Scientist: The target is ScpB, a subunit of the SMC-Scp complex, from the TACK group of archaea.
Target sequence: MDMERKIKRAAYLLLVRRHSYPGAREWELEKYLGRNYEEVLKRLGEILIKIGLEIKVVNIPEGDRILKHYLVVPERSVKESIGGSIFRSDEAAVLAIAVSTIISSENMRAPKGEIIELAKTKLPQYRVEKALNRFIRLKYLVEDGDYIKLGPRSFLELDIDMLISQFTSSLKGVEAVSHGGDREES
Starting binder: PSEKEIRLAILSQGVLIFLLYDPDVDEETREKLFKLFYRVTGSKEEAERVLNKVIQIIKELNN

In silico complex, binder last:
Amino acid sequence: MDMERKIKRAAYLLLVRRHSYPGAREWELEKYLGRNYEEVLKRLGEILIKIGLEIKVVNIPEGDRILKHYLVVPERSVKESIGGSIFRSDEAAVLAIAVSTIISSENMRAPKGEIIELAKTKLPQYRVEKALNRFIRLKYLVEDGDYIKLGPRSFLELDIDMLISQFTSSLKGVEAVSHGGDREES
Amino acid sequence: PSEKEIRLAILSQGVLIFLLYDPDVDEETREKLFKLFYRVTGSKEEAERVLNKVIQIIKELNN
């Protein structure tokens, strides 16, 4: 398969295929594009940047493993110019505190009630529940019995690299995460 | 970066976003947020320090 056909296949895998999870896993890209899939993605990225998109690498927990995913996102400058989030500020607050509660737990899950009790310190409970239901429908969160877990879309909105950089420069008492400190991820 | 460092960074970002919506931190809010930082850090001193730093950032952004 030549490079042009591989680029089109990569675009299909990342942009067009029905998404039960964000983007494509590393092993899917290797399977369908071959061992040089990273070069294919570099070539696709050069095309995507012309329309304000970039390919981001995200490590997503799946059960007991962490799997590398490739995602197409707005480039940072475009994301910042349109506000960084398409959600209302109250919905963004609910998602943020839901994610915070989940990632603070040892099992990466939080009781729904705990999220509601914390979020309702700032918002009416009916608004909290409505936002949580919306984020579950949109795959930012996943409901599992009485617990809520991170859904595949949460990693698009966290901007982990930017957060780590901000805490390195602002929170001297919290040791900086030493993984390059720039916007490129491995 | 260690798992603790990554979790602490994500937690701090989430709490920052939450407090940007409404920066008022009463005793109930502070206690609930402290619990989250304590779960990640395992240290009352470290949890207090990080939470205070986040709150200080909020105060600076609102001034």
């Amino acid at each position: 398969m030549d490079m042009e056909r591989k680029i089109k296949r990569a675009a299909y895998l990342l942009l067009v295929r029905r998404h039960s999870y964000p983007g494509a896993r590393e092993w899917e890209l290797e399977k369908y594009l071959g061992r040089n899939y990273e070069e294919v993605l570099k070539r696709l990225g050069e095309i995507l940047i012309k329309i304000g998109l970039e390919i981001k690498v995200v490590n997503i927990p799946e059960g007991d493993r962490i799997l590398k995913h490739y995602l197409v996102v707005p480039e940072r400058s475009v994301k910042e110019s349109i506000g960084g989030s398409i959600f209302r500020s109250d919905e963004a607050a609910v998602l943020a505190i839901a994610v915070s509660t989940i990632i603070s737990s040892e099992n990466m899950r939080a009781p729904k009630g705990e999220i509601i009790e914390l979020a309702k310190t700032k918002l009416p409970q009916y608004r909290v529940e409505k936002a949580l239901n919306r984020f579950i429908r949109l795959k930012y969160l996943v409901e599992d019995g009485d617990y809520i877990k991170l859904g595949p879309r949460s990693f698009l909105e966290l901007d982990i690299d930017m957060l780590i950089s901000q805490f390195t420069s602002s929170l001297k008492g919290v040791e900086a995460v030493s993984h390059g400190g720039d916007r490129e991820e491995s | 970066p260690s798992e603790k460092e990554i979790r602490l960074a994500i937690l701090s970002q989430g709490v920052l976003i939450f407090l940007l919506y409404d920066p008022d931190v009463d005793e109930e809010t502070r206690e609930k947020l402290f619990k989250l930082f304590y779960r990640v850090t395992g240290s009352k001193e470290e949890a207090e320090r990080v939470l205070n730093k986040v709150i200080q950032i909020i105060k600076e952004l609102n001034n």
Every structure and binding effect discussed here is computed; none has been measured in a laboratory. The first mutant carries Y21N, near the end of the binder's first helix. What does Tyr21 touch, and what happens when it becomes Asn?

Colleague: Tyr21 rests against the target's Ser89, Asp90, Ala93, Lys122 and Leu123. With Asn there, predicted binding is reduced, so the starting design stays the best design so far. Asn21 keeps only a marginal contact with Ser89, and the binder shifts in its modelled pose. Thr29 of the binder gains a hydrogen bond to the target's Thr121, which doesn't make up the loss. The likely reason is size: Asn is small and has no aromatic ring to cover that patch.

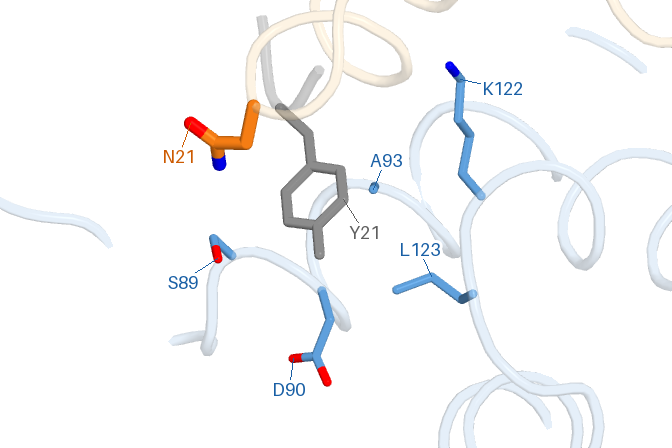
Close-up of Y21N, with the old side chain in gray, the new one in orange, and the target's Ser89, Asp90, Ala93, Lys122 and Leu123 in blue. Each close-up shows one of several predicted models, with close polar atoms joined by dashes; the text goes by what most predictions agree on, which may be fewer bonds.

Scientist: Next is L8Q, also in helix 1, again made on the starting design. Does Leu8 do much at the interface?

Colleague: Very little directly: it only grazes the target's Val174. Yet the change is strongly disfavored by the calculation, and the best design so far stays as it was. Gln8 has no lasting contact, the pose shifts, and contacts elsewhere go: Arg7 loses its hydrogen bond to the backbone of the target's Ser105, and Leu36 loses Ser100 and Ser104. A polar side chain may suit this spot poorly, but the contacts at position 8 don't explain so large a drop.

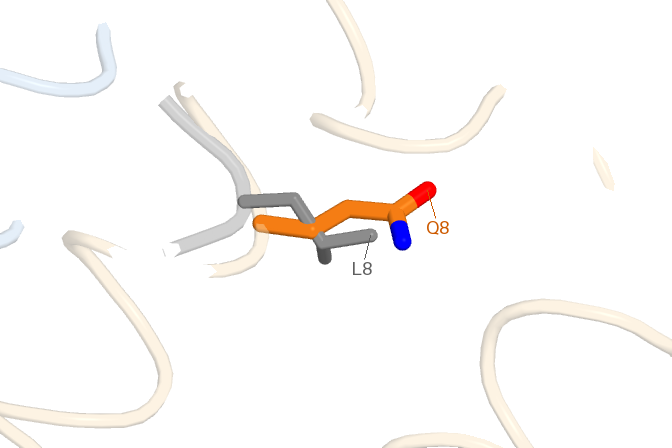
Close-up of L8Q, with the old binder laid onto the new pose and no target residue close enough to be drawn.

Scientist: The next mutant combines S12V in helix 1, E28K in helix 2 and K53E in helix 3. What are the old residues doing?

Colleague: Ser12 sits against the target's Phe167, and Glu28 against Thr121. Lys53 touches Ser170 and Leu171, and its side chain hydrogen-bonds to the backbone of Ser170. Predicted binding is greatly reduced, and nothing is carried forward. The model doesn't settle on a trustworthy placement for this mutant, so there are no new contacts to interpret. Two of the changes reverse a charge, which may matter, but the trio can't tell us which change does the damage.

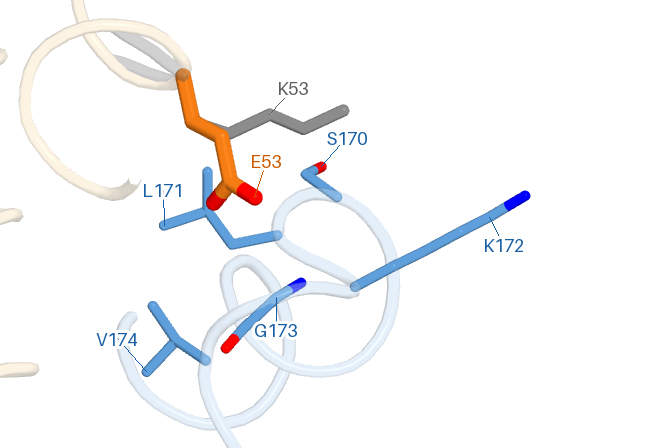
Close-up of K53E, with the mutant laid onto the earlier design's pose and the target's Ser170, Leu171, Lys172, Gly173 and Val174 drawn.

Scientist: Then P1S at the binder's first residue, R39Y in helix 2 and V54W in helix 3, together. Which of those positions matters most at the start?

Colleague: By contacts, Arg39: it touches the target's Ser104 and forms a salt bridge with Glu114. Pro1 and Val54 only graze Ser178 and Phe167. The mutant is strongly disfavored by the calculation, and the starting design remains the best. Here too the predicted placement is too uncertain to read contacts from. Tyr can't replace Arg's positive charge opposite Glu114, a plausible part of the loss, though the other two changes may contribute.

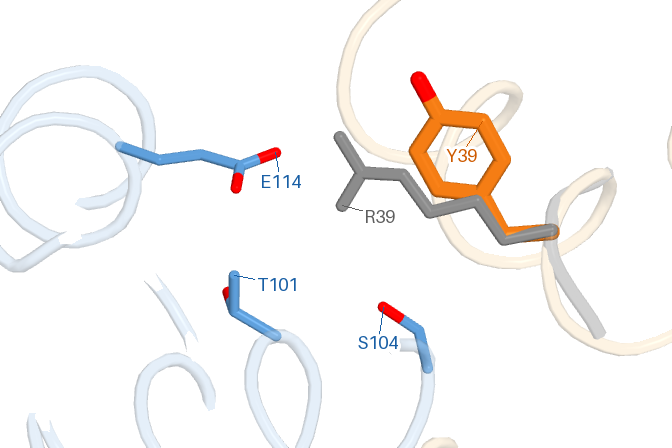
Close-up of R39Y, with the mutant laid onto the earlier design's pose and the target's Thr101, Ser104 and Glu114 drawn.

Scientist: Now a single change near the end of helix 3, E60N. Is Glu60 anywhere near the target?

Colleague: It has no lasting contact with it. Even so, predicted binding is improved, and E60N is carried forward in the new best design so far. Asn60 doesn't settle against the target either, so the contacts give no reason for the gain. The change does remove a negative charge, but whether that is the cause remains open.

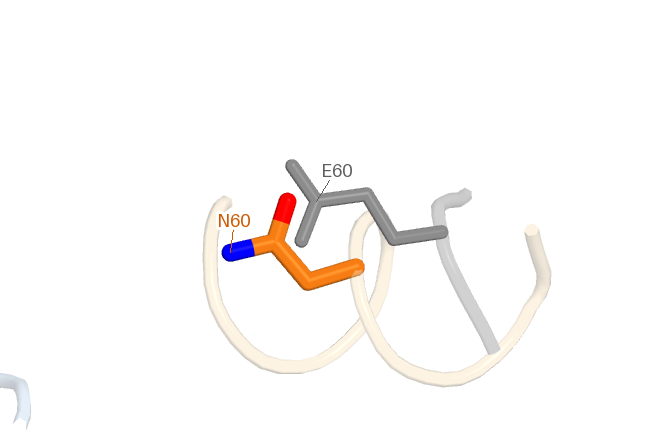
Close-up of E60N, with no target residue close enough to be drawn.

Scientist: On that design, Q13L and L16S in helix 1 come with R49K in helix 3. What is there to lose?

Colleague: Gln13 lies against the target's Leu163; Leu16 and Arg49 have no steady contact. Predicted binding is reduced, and the E60N design stays in place. Leu13 no longer holds on to Leu163, and the other two new residues touch nothing steadily. Losing the contact at position 13 fits the result, but three changes together leave the cause unassigned.

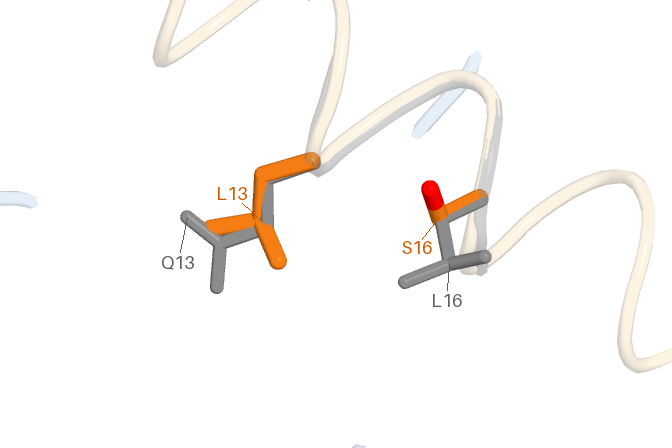
Close-up of Q13L and L16S, with the old binder laid onto the new pose and no target residue close enough to be drawn.

Scientist: S12V returns, this time alone on the E60N design. What does it do without the other changes?

Colleague: Ser12 packs against the target's Phe167 beforehand. Predicted binding is essentially unchanged, so the change isn't kept. Val12 packs against Phe167 as well. Val is greasier than Ser, but that seems to bring no net advantage here.

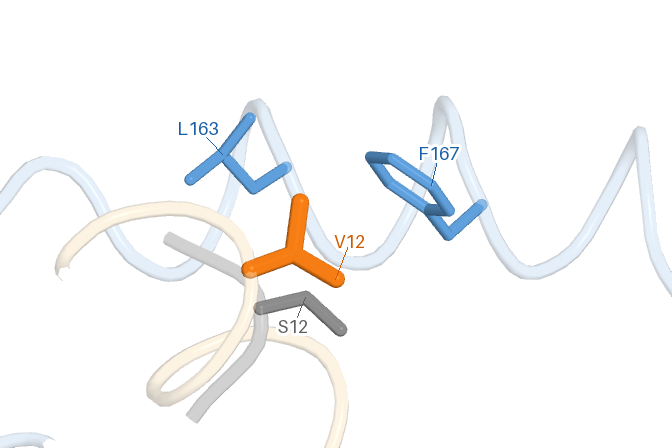
Close-up of S12V, with the target's Leu163 and Phe167 drawn.

Scientist: The next mutant takes position 12 the other way, with S12G, and adds N52D and K53A in helix 3. What do those three touch beforehand?

Colleague: Ser12 touches the target's Phe167, Lys53 touches Leu171, and Asn52 has no steady contact. The trio is favored by the calculation, and all three changes join E60N in the new best design so far. Oddly, the edited positions themselves touch less: Gly12 just brushes Phe167, Ala53 just brushes Leu171 and Val174, and Asp52 stays clear of the target. The gains are elsewhere: Pro1 packs on Ile164, Gln13 hydrogen-bonds to Gln166, and Val50 packs on Phe167. Smaller side chains at 12 and 53 may allow a closer fit, but credit can't be divided among the three.

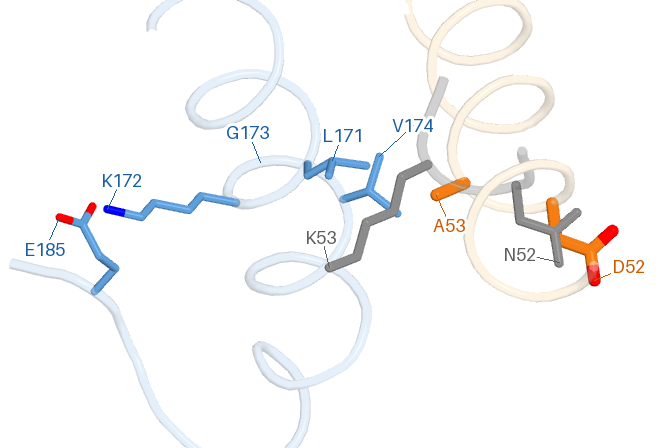
Close-up of K53A and N52D, with the target's Leu171, Lys172, Gly173, Val174 and Glu185 drawn.

Scientist: With those in place, R7K is tried alone in helix 1. Does Lys do the work of Arg?

Colleague: Arg7 packs on the target's Ile103, and its side chain hydrogen-bonds to the backbone of Ser105. Swapping it leaves predicted binding about where it was, so Arg7 stays. Lys7 keeps Ile103 but not the bond to Ser105, and the hydrogen bond from Leu11's backbone to Ser100 disappears too. Lys preserves the positive charge and much of the length, which may be enough here.

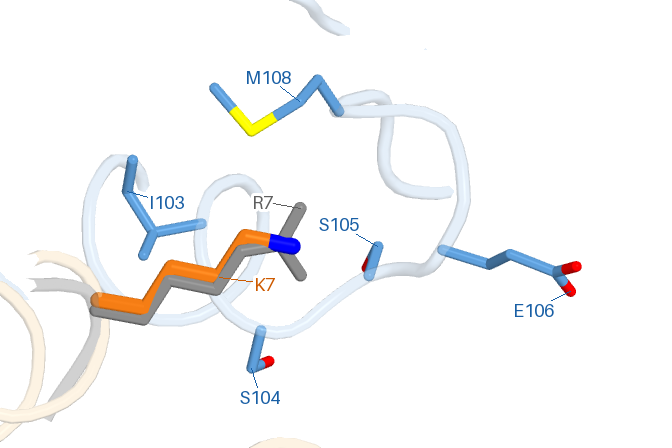
Close-up of R7K, with the target's Ile103, Ser104, Ser105, Glu106 and Met108 drawn.

Scientist: Then I10V and Q13Y in helix 1, with K32R in helix 2. What do the originals hold?

Colleague: Ile10 packs on the target's Ile103 and Ile160. Gln13 packs on Leu163 and hydrogen-bonds to Gln166, while Lys32 packs on Glu117, Leu118 and Thr121. The combination is disfavored by the calculation and isn't carried forward. The shorter Val10 loses Ile160, and Tyr13 keeps Leu163 but not the bond to Gln166. Arg32 gains a salt bridge with Glu117 but loses Thr121, and the binder's Glu28 now sits near Glu117, a like charge. The lost contacts plausibly outweigh the new salt bridge, though no single change can be blamed.

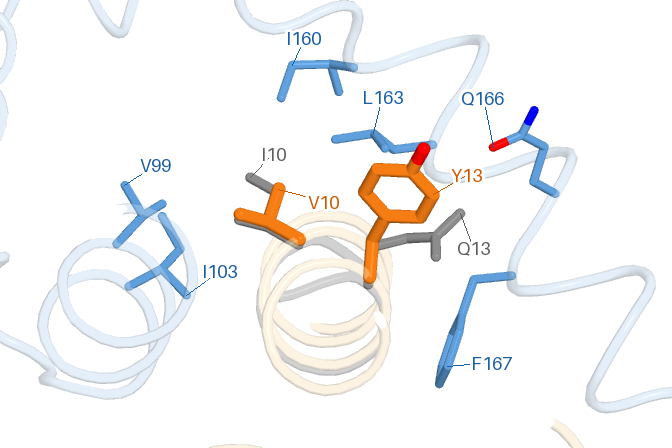
Close-up of I10V and Q13Y, with the target's Val99, Ile103, Ile160, Leu163, Gln166 and Phe167 drawn.

Scientist: R7K comes back with L20Y in helix 1 and V50I in helix 3. What do positions 20 and 50 contribute beforehand?

Colleague: Leu20 has no steady contact, and Val50 packs on the target's Phe167; Arg7 holds Ile103 and the backbone of Ser105, as before. Predicted binding is unchanged, and the best design so far stands. Lys7 again keeps only Ile103, Tyr20 touches nothing steadily, and Ile50 still packs on Phe167. Ala9 picks up Leu163. Val and Ile are both greasy and close in size, so it is unsurprising that Phe167 accepts either.

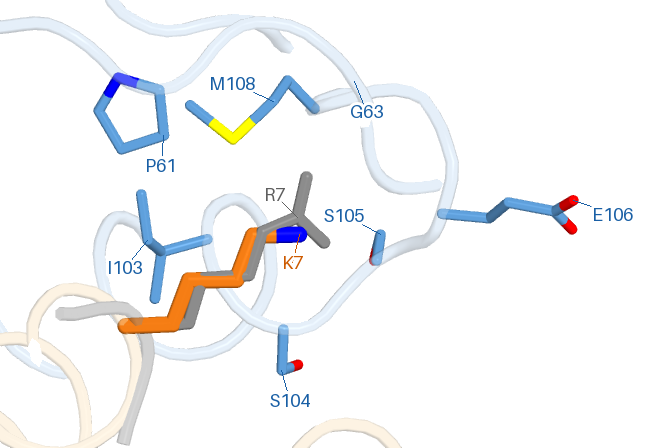
Close-up of R7K, with the target's Pro61, Gly63, Ile103, Ser104, Ser105, Glu106 and Met108 drawn.

Scientist: What about R7F in helix 1, L36I in helix 2 and I57M in helix 3?

Colleague: Arg7's contacts are the same two. Leu36 packs on the target's Ser100, Thr101, Ser104 and Leu118, and Ile57 on Ser170 and Val174. Predicted binding is greatly reduced, and none of the changes is kept. Phe7 turns up against Pro61 and Ile66 instead, Ile36 only skims its old neighbors, and Met57 barely reaches Ser170. The pose shifts, costing Ile6 its contact with Ile160 and Gln13 its bond to Gln166. Phe lacks the positive charge that Arg and Lys share, which may count at position 7, but the other two changes also weaken contacts.

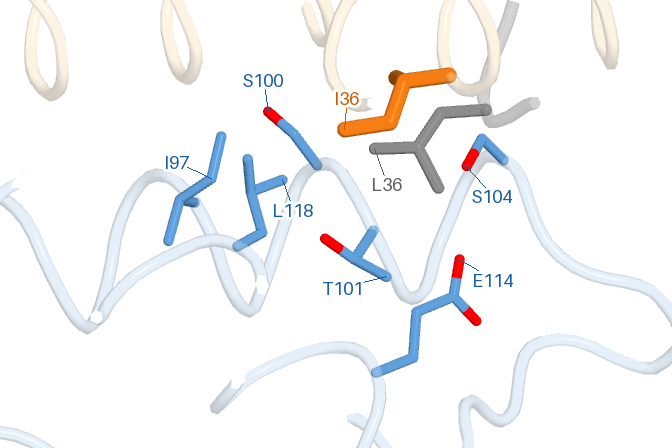
Close-up of L36I, with the target's Ile97, Ser100, Thr101, Ser104, Glu114 and Leu118 drawn.

Scientist: The next mutant restores two starting residues, through G12S and A53K, and adds K32I in helix 2. What is at stake?

Colleague: Gly12 and Ala53 have only light contacts, with the target's Phe167 and with Leu171 and Val174. Lys32 packs on Glu117, Leu118 and Thr121. The mutant is strongly disfavored by the calculation, so Gly12, Lys32 and Ala53 all remain. Ser12 and Lys53 find no steady contact, and Ile32 loses Thr121. The pose moves, and Pro1 and Ile6 come away from Ile164 and Ile160. Ile also gives up a positive charge beside Glu117, a likely cost, but the three effects can't be separated.

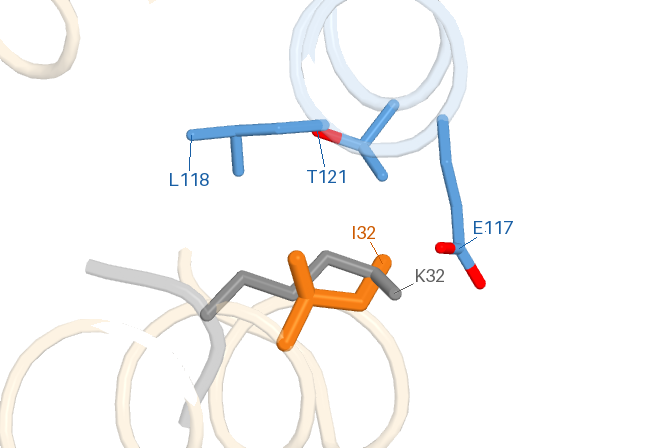
Close-up of K32I, with the target's Glu117, Leu118 and Thr121 drawn.

Scientist: I6K puts a charge in place of a greasy residue early in helix 1. How does that fare?

Colleague: Ile6 packs on the target's Ile160. The calculation sees no real difference, and Ile6 stays. Lys6 packs on Ile164 instead, while Phe18 loses Leu118 and Leu36 loses Ser100. Lys has a long carbon chain before its charge, which may let it lie against a greasy neighbor.

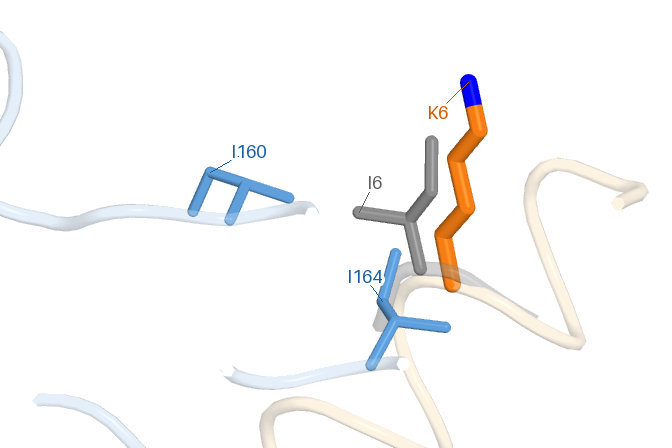
Close-up of I6K, with the target's Ile160 and Ile164 drawn.

Scientist: And E28F, at the start of helix 2?

Colleague: Glu28 only grazes the target's Thr121. Predicted binding holds level, so the change isn't adopted. Phe28 packs on both Glu117 and Thr121, and Lys32 gains a salt bridge with Glu117. The larger ring does make more contact, but nothing in the contacts explains why that brings no net gain.

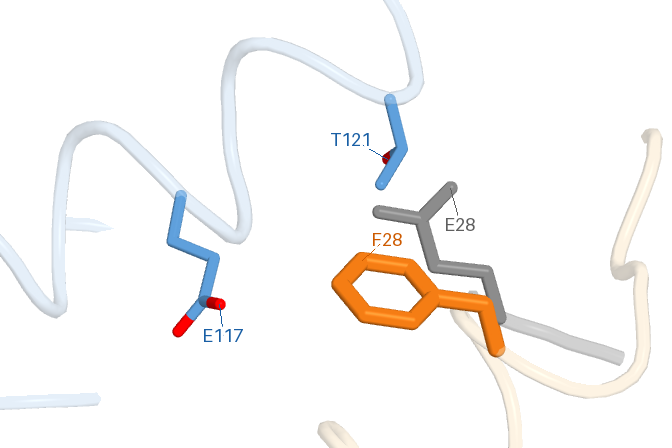
Close-up of E28F, with the target's Glu117 and Thr121 drawn.

Scientist: Position 21 is tested again with Y21R, alongside L36Y and V40E in helix 2. What do they replace?

Colleague: Tyr21 still covers the target's Ser89, Asp90, Ala93, Lys122 and Leu123. Leu36 has its four contacts, and Val40 packs on Ser104. Predicted binding falls sharply, and the best design so far is kept. Arg21 holds only Ser89 and Asp90. Tyr36 gains a side-chain hydrogen bond to the backbone of Glu114 but loses Ser100, Thr101 and Ser104, while Glu40 still touches Ser104. Pro1, Ile6 and Arg7 also lose packing contacts. Arg near Lys122 places like charges together, a possible factor among several.

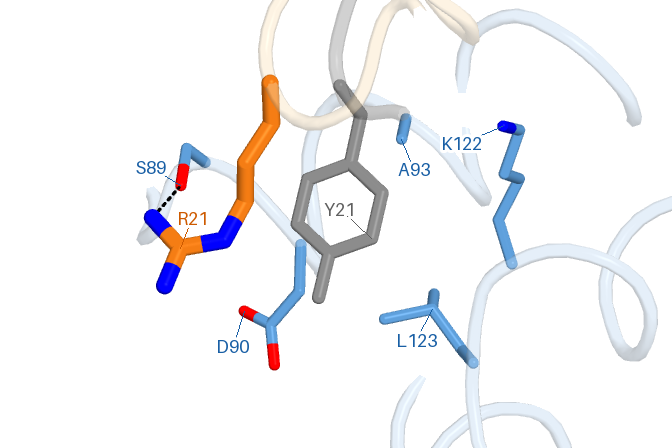
Close-up of Y21R, with the target's Ser89, Asp90, Ala93, Lys122 and Leu123 drawn.

Scientist: Then three changes in helix 1: L11M, G14V and F18M. What do those residues do?

Colleague: Leu11 packs on the target's Ser100 and hydrogen-bonds to it through its backbone. Gly14 grazes Ala96 and Ser100, and Phe18 packs on Ala93, Ile97, Leu118, Ala119 and Lys122. Predicted binding is reduced, and none of the three is carried forward. Met11 moves to Ile103 and Ser104, and Val14 gains Ala96, Val99, Ser100 and Leu163. Met18, which has no ring, loses Ala93 and Ala119. Pro1, Ile6 and Val50 also lose their contacts. The bulkier Val14 may push neighbors out of place, but the trio doesn't isolate it.

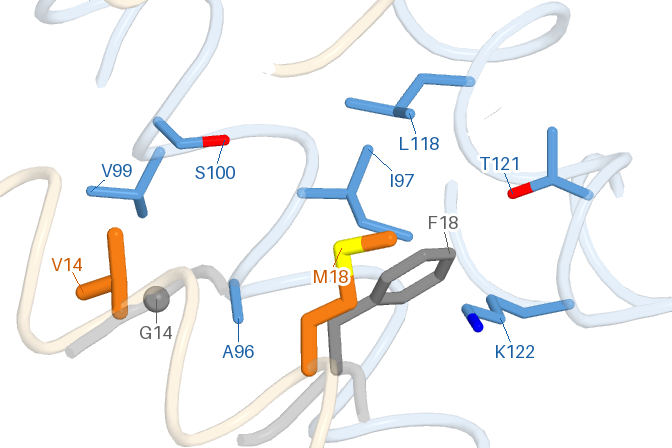
Close-up of F18M and G14V, with the target's Ala96, Ile97, Val99, Ser100, Leu118, Thr121 and Lys122 drawn.

Scientist: Last question on position 12: what does G12V do alone on the current best?

Colleague: Gly12 only brushes the target's Phe167. The change is disfavored by the calculation, so Gly12 stays. Val12 does pack on Phe167, but Arg7 loses Ile103, Leu11's backbone loses its bond to Ser100, and Gln13 loses Gln166. The added bulk probably costs more around it than it earns.

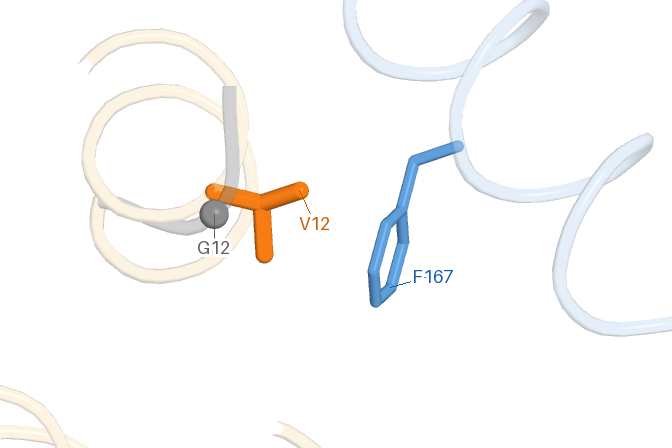
Close-up of G12V, with the target's Phe167 drawn.

Scientist: So which design comes out on top, and how far is it from the start?

Colleague: The one with S12G, N52D, K53A and E60N, which is predicted to bind far better than the starting design.
Final binder: PSEKEIRLAILGQGVLIFLLYDPDVDEETREKLFKLFYRVTGSKEEAERVLDAVIQIIKNLNN

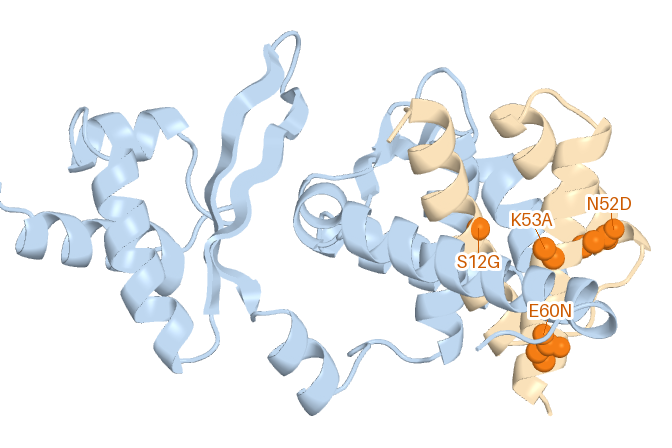
The whole final complex, with the target in pale blue, the binder in pale orange, and the side chains that differ from the start as orange spheres.

Scientist: What does this target want from a binder, then?

Colleague: The predictions favor a greasy first helix with a few well-placed polar groups. Position 21 wants a broad aromatic: Asn alone is worse, and Arg fails in company. Phe18, Leu11 and Ile10 cover the surface from Ala93 to Ile103 and reach Leu118 and Ile160; their replacements lose, though only in groups. Gln13 seems worth keeping for Leu163 and Gln166, since both Leu and Tyr appear in weaker mutants.

In helix 2, Leu36 looks well shaped for its pocket, as Ile and Tyr both come with large losses. Positive charge suits Lys32 and Arg39, which face Glu117 and Glu114, but those tests are also mixed with other changes.

Position 12 favors Gly over Val in the final design, and a small residue at 53 looks promising, though never tested alone. Position 7 accepts Arg or Lys, position 6 Ile or Lys, and position 28 Glu or Phe, with little predicted difference.

What to avoid is a polar residue at position 8, a small one at 21, and added bulk at 12. The benefit of Asn60 is predicted but unexplained, so it is a result to note, not a rule to extend.